The target is an acyl-CoA thioesterase from Cyanophyceae. Its binding site combines an exposed β-strand, a neighboring helix and the surrounding loops.

Target sequence: MPQPFIYDRQIHFADTDAAGVVYFANGLKICHEAYEASLAAANINLRTFFKGEAIAVPITHASIDFFKPMFCGDLVAISLKATLLTPASFQIDYQIYQPEPKTKAIANATTKHICIDAQRQRCSLAPELLQWLELTTI

Starting minibinder, 67 residues: SRVRISFPADADPDEVHREFHALYREGLENGDPVSFTASAALDDDEDGPLPSAEAARELFAFFFGPR

This is the structural model for those sequences.
């Protein structure tokens, strides 16, 4: 049975503000780390992918709902699911949660992505990206 | 209760970051969920205009840091 991609992450001191709470912007940053890890797990070369010379995949929308704070030393997990929206665009839905000692929902996030070619025109997902998407769709 | 914050089109990014973090801190201290959302100027139409490279980079920097 296919499983969502899961990225385990310990919260670092550098992620936190002076009061010890993770900065709001770092919620989506940690989600992006999970996205990067999932691409690498699908054998996509990240340096080439994010350089975007032939095809770029920029983010066009981002949202996050925070339910609980995160603190330095917390062990969190990020799950993600990708969904094709159009032939040239997709969405990723993220859940951030603390699995131990008892599952605790931290945040949910969404990003939307569009594929554009070197002429800045919409284009289909590259074959390896489409394959990655199929592996993360469930 | 849920707090929603939208990205203002003409706001100074540094000021918006400070305001967003303050609202995030306040909401979580009170036990309230906090929501943020932002989009580049992009429609859902396949024929619609694309965000400039500049707009896409600004959206990324706003939500993903420079730190």
């Amino acid at each position: 049975m296919p499983q969502p991609f899961i990225y385990d992450r310990q919260i670092h001191f550098a992620d936190t503000d002076a009061a010890g709470v993770v900065y709001f912007a770092n919620g989506l940053k940690i989600c992006h780390e999970a996205y990067e890890a999932s691409l690498a797990a699908a054998n996509i070369n990240l340096r080439t992918f994010f350089k975007g010379e032939a095809i770029a995949v920029p983010i066009t929308h981002a949202s996050i709902d925070f339910f609980k704070p995160m603190f330095c030393g917390d062990l969190v997990a990020i799950s993600l699911k990708a969904t094709l929206l159009t032939p040239a665009s997709f969405q990723i839905d993220y859940q951030i949660y603390q699995p131990e000692p008892k599952t605790k929902a931290i945040a949910n996030a969404t990003t939307k992505h569009i594929c554009i070619d070197a002429q800045r025109q919409r284009c289909s997902l590259a074959p390896e990206l489409l394959q990655w998407l199929e592996l993360t769709t469930i | 209760s849920r707090v929603r914050i939208s990205f203002p089109a003409d706001a100074d990014p540094d000021e918006v970051h400070r305001e967003f973090h303050a609202l995030y801190r306040e909401g979580l201290e009170n036990g309230d969920p906090v929501s943020f959302t932002a989009s580049a100027a992009l429609d859902d139409d396949e024929d619609g205009p694309l965000p400039s490279a500049e707009a896409a980079r600004e959206l990324f920097a706003f939500f993903f840091g420079p730190r």

All structures and binding outcomes here are computed predictions, not experimental measurements. Substitutions are always in the binder, and each trial is compared with the current lead, initially the starting design.

## Trial 1

Problem: What does R2H/D45S/S52G do in the first strand and loop positions?

Solution: Predicted affinity decreases, and the binder's placement becomes uncertain. Binder R2 forms a salt bridge with target D65, while the other positions contribute little contact. Losing that charge may matter, but is not tested alone.

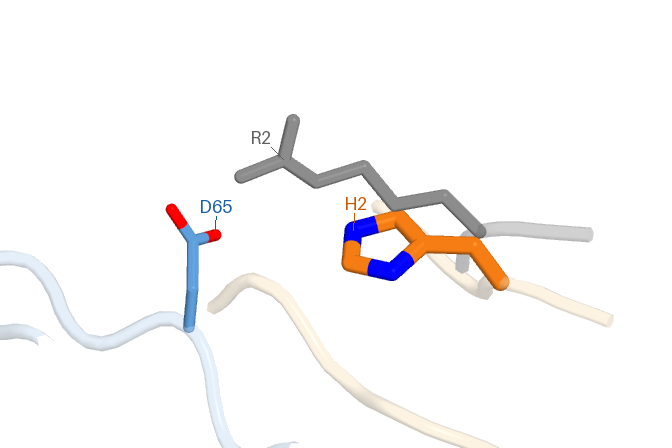
R2H beside target D65, with the old side chain gray, the new one orange and the target's residues blue. Throughout, dashed lines are the polar contacts of just the one model drawn; the text follows the consensus of the predictions, so the two can differ.

## Trial 2

Problem: How does H21W fare in the first helix?

Solution: The calculation disfavors it and finds no reliable arrangement. Binder H21 lies against target Y23 and F24, hydrogen-bonding to D17 and the F24 backbone. Bulkier tryptophan probably cannot reproduce that geometry.

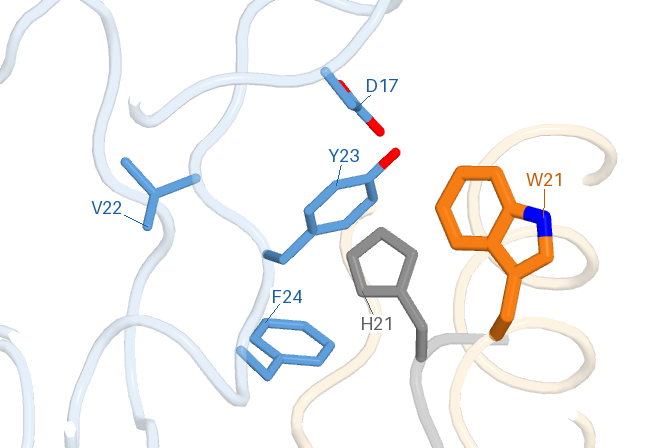
H21W with target D17, V22, Y23 and F24.

## Trial 3

Problem: What follows from F20M/L50E/R67Q, in the first helix, a loop and the tail?

Solution: Predicted affinity holds steady, so the current lead stays. Binder M20 still meets target F24, and binder E50 trades contact with target I116 and Q121 for a salt bridge to R122. Gains and losses, here and elsewhere, may cancel.

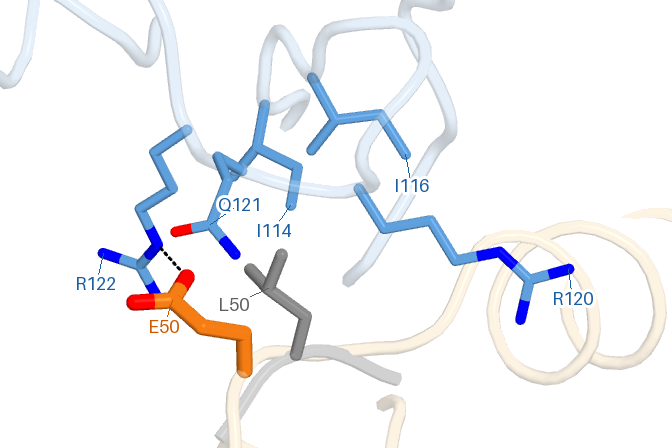
L50E with target I116, Q121 and R122.

## Trial 4

Problem: How does L59R affect binding from the second helix?

Solution: Predicted affinity falls, leaving no dependable pose. Binder L59 rests on target I59 and T60, and arginine probably brings an unpaired charge into that packing.

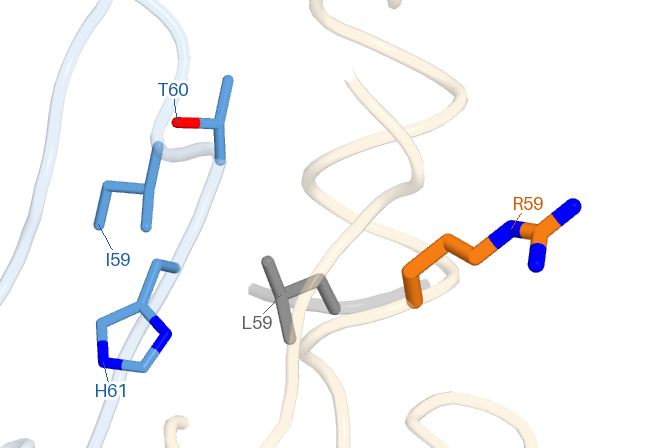
L59R with target I59, T60 and H61.

## Trial 5

Problem: What does Y24R do in the first helix?

Solution: It is disfavored by the calculation, with docking unresolved. Binder Y24 nestles against target V21, F24 and F66 and hydrogen-bonds to the V22 backbone. Arginine likely suits this hydrophobic setting poorly.

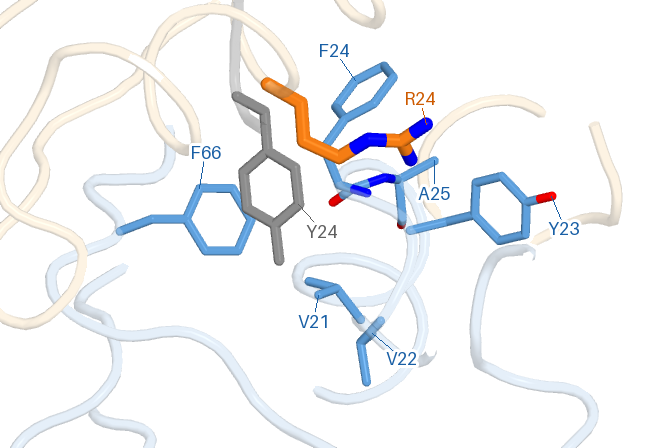
Y24R overlaid on the earlier pose, with target V21, V22, F24 and F66.

## Trial 6

Problem: How does H21R/F36W/D45P fare across the first helix, second strand and a loop?

Solution: Predicted affinity drops, and the complex is uncertain. Binder H21's hydrogen bonds are at risk, and tryptophan may crowd target F24, I64 and F66, where binder F36 fits. These effects cannot be separated.

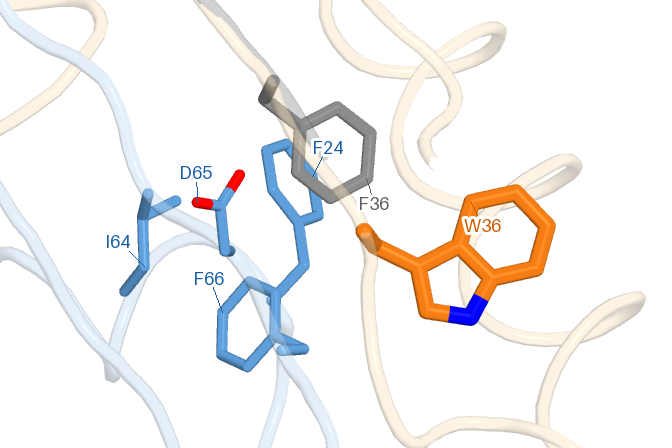
F36W overlaid on the earlier pose, with target F24, I64 and F66.

## Trial 7

Problem: What happens with Y24P in the first helix?

Solution: The calculation disfavors it and cannot place the binder reliably. Like arginine, proline removes the ring that meets target V21, F24 and F66, suggesting a shared cause. It may also distort the helix.

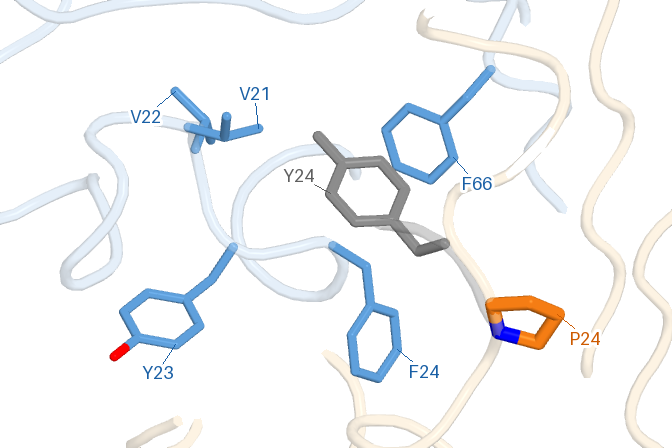
Y24P overlaid on the earlier pose, with target V21, F24 and F66.

## Trial 8

Problem: What does the C-terminal charge reversal R67E do?

Solution: Predicted affinity is essentially unchanged, and the substitution is not kept. Neither side chain steadily contacts the target, which probably explains the indifference.

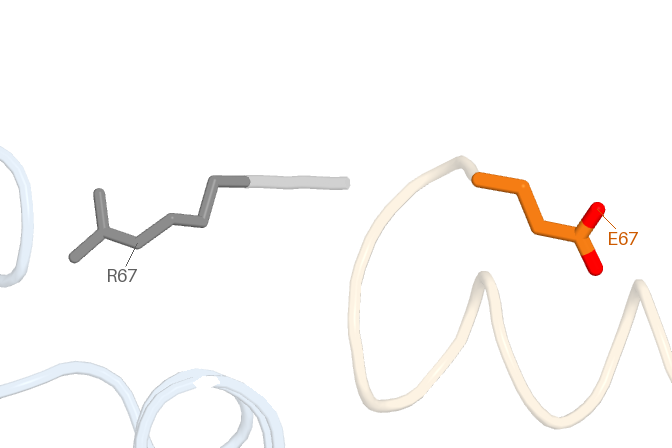
R67E with the old binder overlaid on the new pose and no target residue nearby.

## Trial 9

Problem: How does F20L/L28Y/F63M, spanning both helices, fare?

Solution: Predicted affinity decreases, with no clear binding arrangement. In the current lead, binder F20 meets target F24, binder L28 meets target K68 and P69, and binder F63 meets target L28. Reshaping any of these contacts could be responsible.

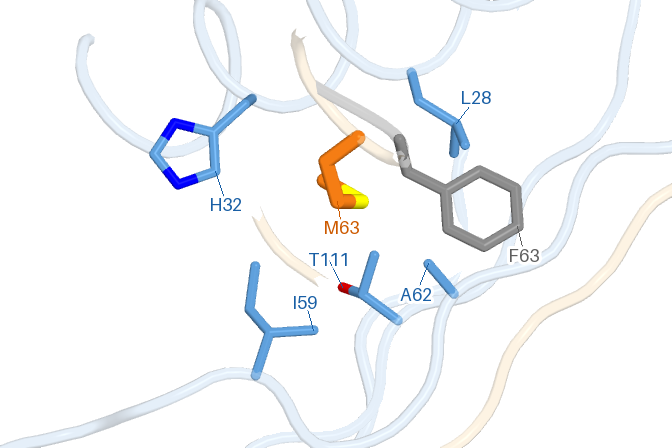
F63M with target L28, H32 and I59.

## Trial 10

Problem: What follows from H17M/F36T/L59I, in both helices and the second strand?

Solution: The calculation disfavors the set and leaves its placement doubtful. Threonine probably cannot fill binder F36's space against target F24, I64 and F66. However, binder H17 and L59 also touch the target, so blame is uncertain.

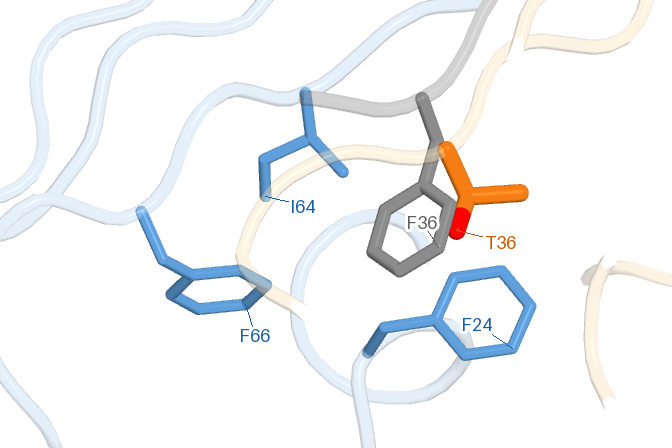
F36T with target F24, I64 and F66.

## Trial 11

Problem: What does H17R/N30R/L42G do in the first helix and a loop?

Solution: Predicted affinity increases greatly, making this the current lead. Binder R17 lies against target F24, as histidine does, while positions 30 and 42 make no lasting contact before or after. Binder F63 gains target F24 and A25, and binder L59 loses target I59. These shifts do not readily explain so large a gain, and no single substitution can be credited.

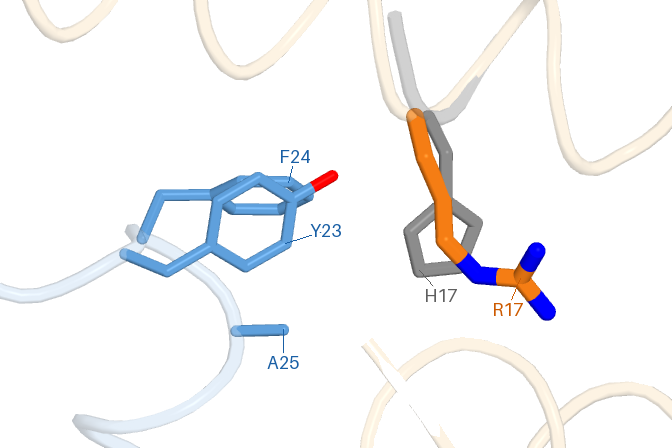
H17R with target Y23, F24 and A25.

## Trial 12

Problem: How does S39D fare in the second strand?

Solution: The calculation favors it, and it joins the current lead. Both serine and aspartate hydrogen-bond to target H61, but a carboxylate may be the better partner for histidine. Elsewhere, binder L59 shifts from target T60 to I59, binder F63 leaves target F24, and binder D45 loses a backbone hydrogen bond to target R122.

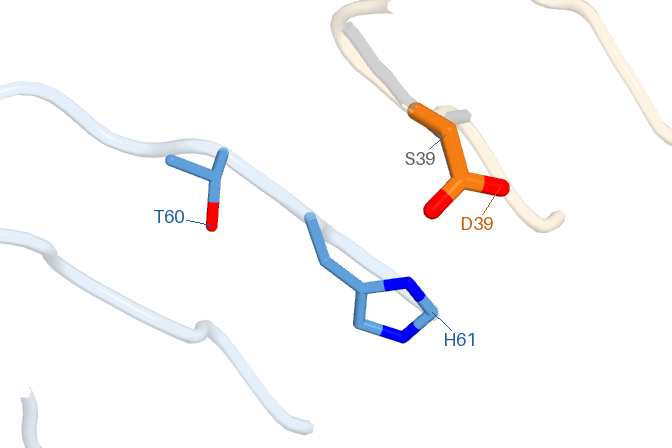
S39D with target T60 and H61.

## Trial 13

Problem: What happens with Y24M/A56Y/F63Y across both helices?

Solution: Predicted affinity falls sharply, and the pose is unresolved. Binder Y24 loses its ring and hydroxyl, position 56 grows beside target P58 and I59, and position 63 adds a polar group near target A25 and L28. Each could contribute.

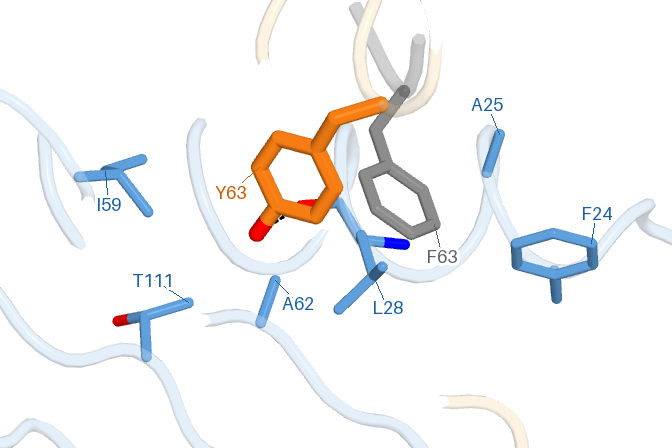
F63Y with target F24, A25 and L28.

## Trial 14

Problem: What does the loop substitution P49D do?

Solution: The calculation is indifferent, so the current lead stands. Binder P49 only grazes target T60, I114 and R122, and aspartate merely brushes R122, suggesting a peripheral position.

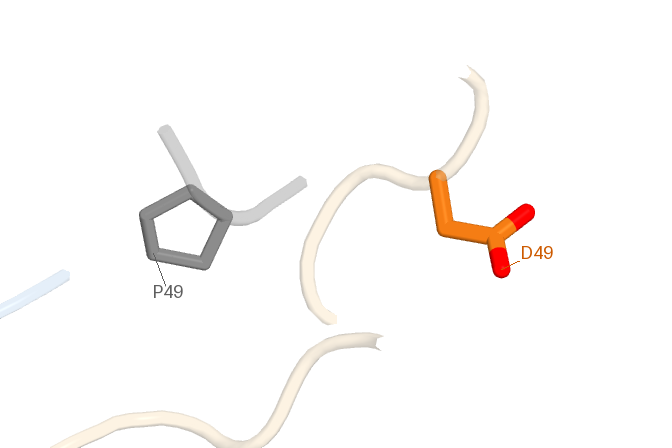
P49D with the old binder overlaid on the new pose and no target residue close enough to draw.

## Trial 15

Problem: How does R17A/A40P/F63Y fare in both helices and the second strand?

Solution: It is strongly disfavored by the calculation, with no trustworthy docking. Binder A40 pairs with the target T60 backbone, and proline, lacking an amide hydrogen, may disrupt that pairing. Trimming binder R17 away from target Y23 and F24 could also hurt, as could F63Y.

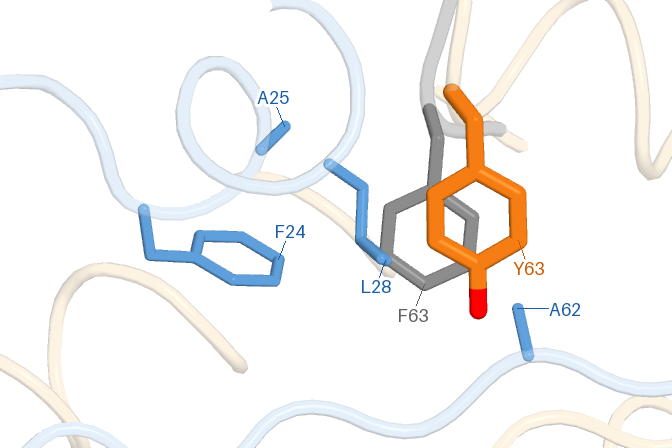
F63Y with target F24, A25, L28 and A62.

## Trial 16

Problem: What follows from A38Y/A40Y/S52Q, in the second strand and a loop?

Solution: Predicted affinity drops steeply, and placement becomes unreliable. Binder A38 and A40 pair with the backbone at target A62 and T60, so large rings may force the strands apart. Binder S52 only skims target R120, making it a less likely cause.

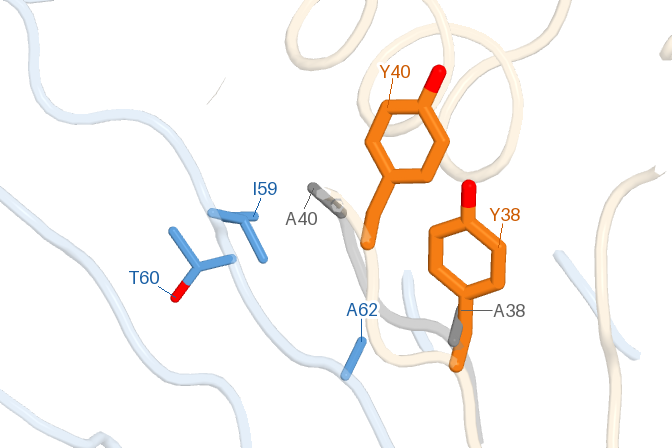
A38Y/A40Y with target I59, T60 and A62.

## Trial 17

Problem: What does A38E do in the second strand?

Solution: The calculation strongly disfavors it and settles on no clear complex. As with tyrosine, the side chain probably lacks room where the binder pairs with target A62. Burying a charge may add to the cost.

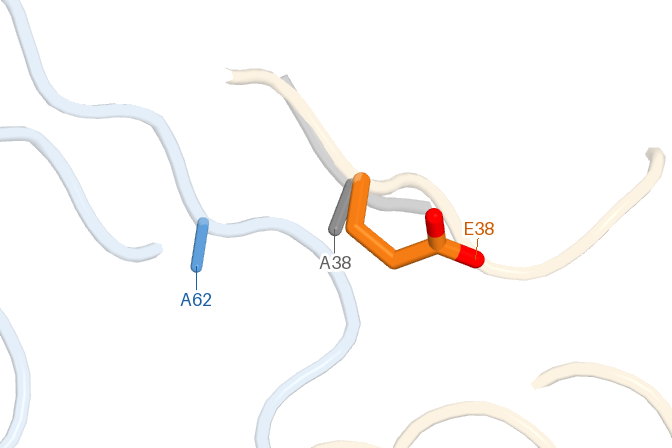
A38E with target A62.

## Trial 18

Problem: How does I5L/D39T/D47N fare across both strands and a loop?

Solution: Predicted affinity decreases. Binder T39 loses the hydrogen bond to target H61 that serine and aspartate both make, a plausible but unisolated cause. Binder L59 also loses target I59, while binder N47 settles against target R122 and position 5 stays uninvolved.

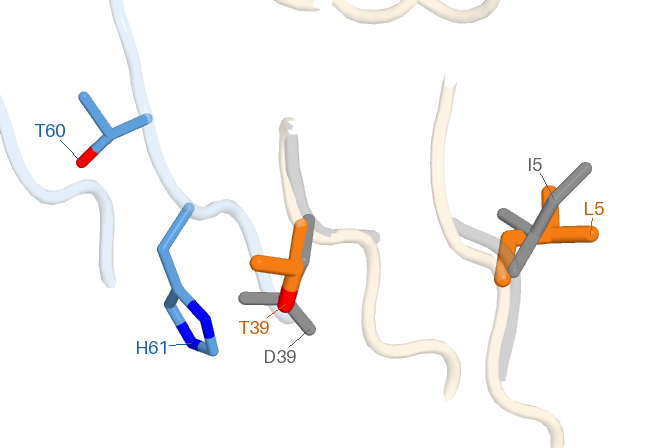
I5L/D39T with target T60 and H61.

## Trial 19

Problem: What happens with A56V in the second helix?

Solution: Predicted affinity stays about level, and valine is not kept. Binder V56 leans on target P58 and binder L59 regains target T60, but binder F60 loses target H32, perhaps offsetting the gains.

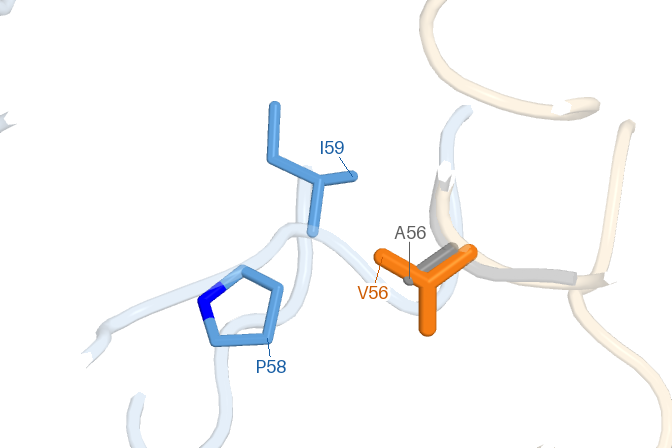
A56V with target P58 and I59.

## What the predictions favor

The best design comes from trial 12 and carries H17R/N30R/S39D/L42G. Its interface is confidently modelled, and its predicted affinity is far above that of the start.

Final sequence: SRVRISFPADADPDEVRREFHALYREGLERGDPVSFTADAAGDDDEDGPLPSAEAARELFAFFFGPR

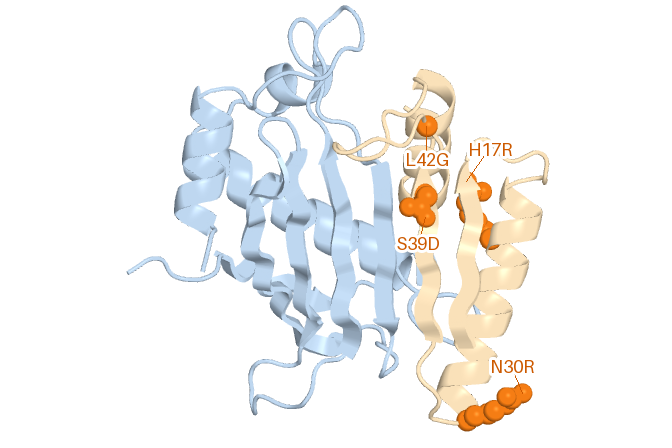
The final complex, with the target pale blue, the binder pale orange and side chains that differ from the start as orange spheres.

The predictions favor a binder strand whose V34, A38 and A40 pair with the backbone of target F66, A62 and T60. Position 38, and probably 40, is best kept small. At binder position 39, aspartate is preferred over serine as a partner for target H61.

Around target F24, the modelled interface rests on binder Y24 and F36 for aromatic packing and H21 for compact hydrogen bonding, with binder R25 pairing with target D17. Hydrophobic binder L59, F63 and F64 cover the patch around target L28 and I59. H17R/N30R/L42G is favored as a group, while binder positions 49, 56 and 67 tolerate the single substitutions tried.

The calculation argues against glutamate at binder position 38, arginine at 59, tryptophan at 21 and loss of the tyrosine at 24. Less directly, it also argues against bulky rings or proline in place of the pairing strand's alanines.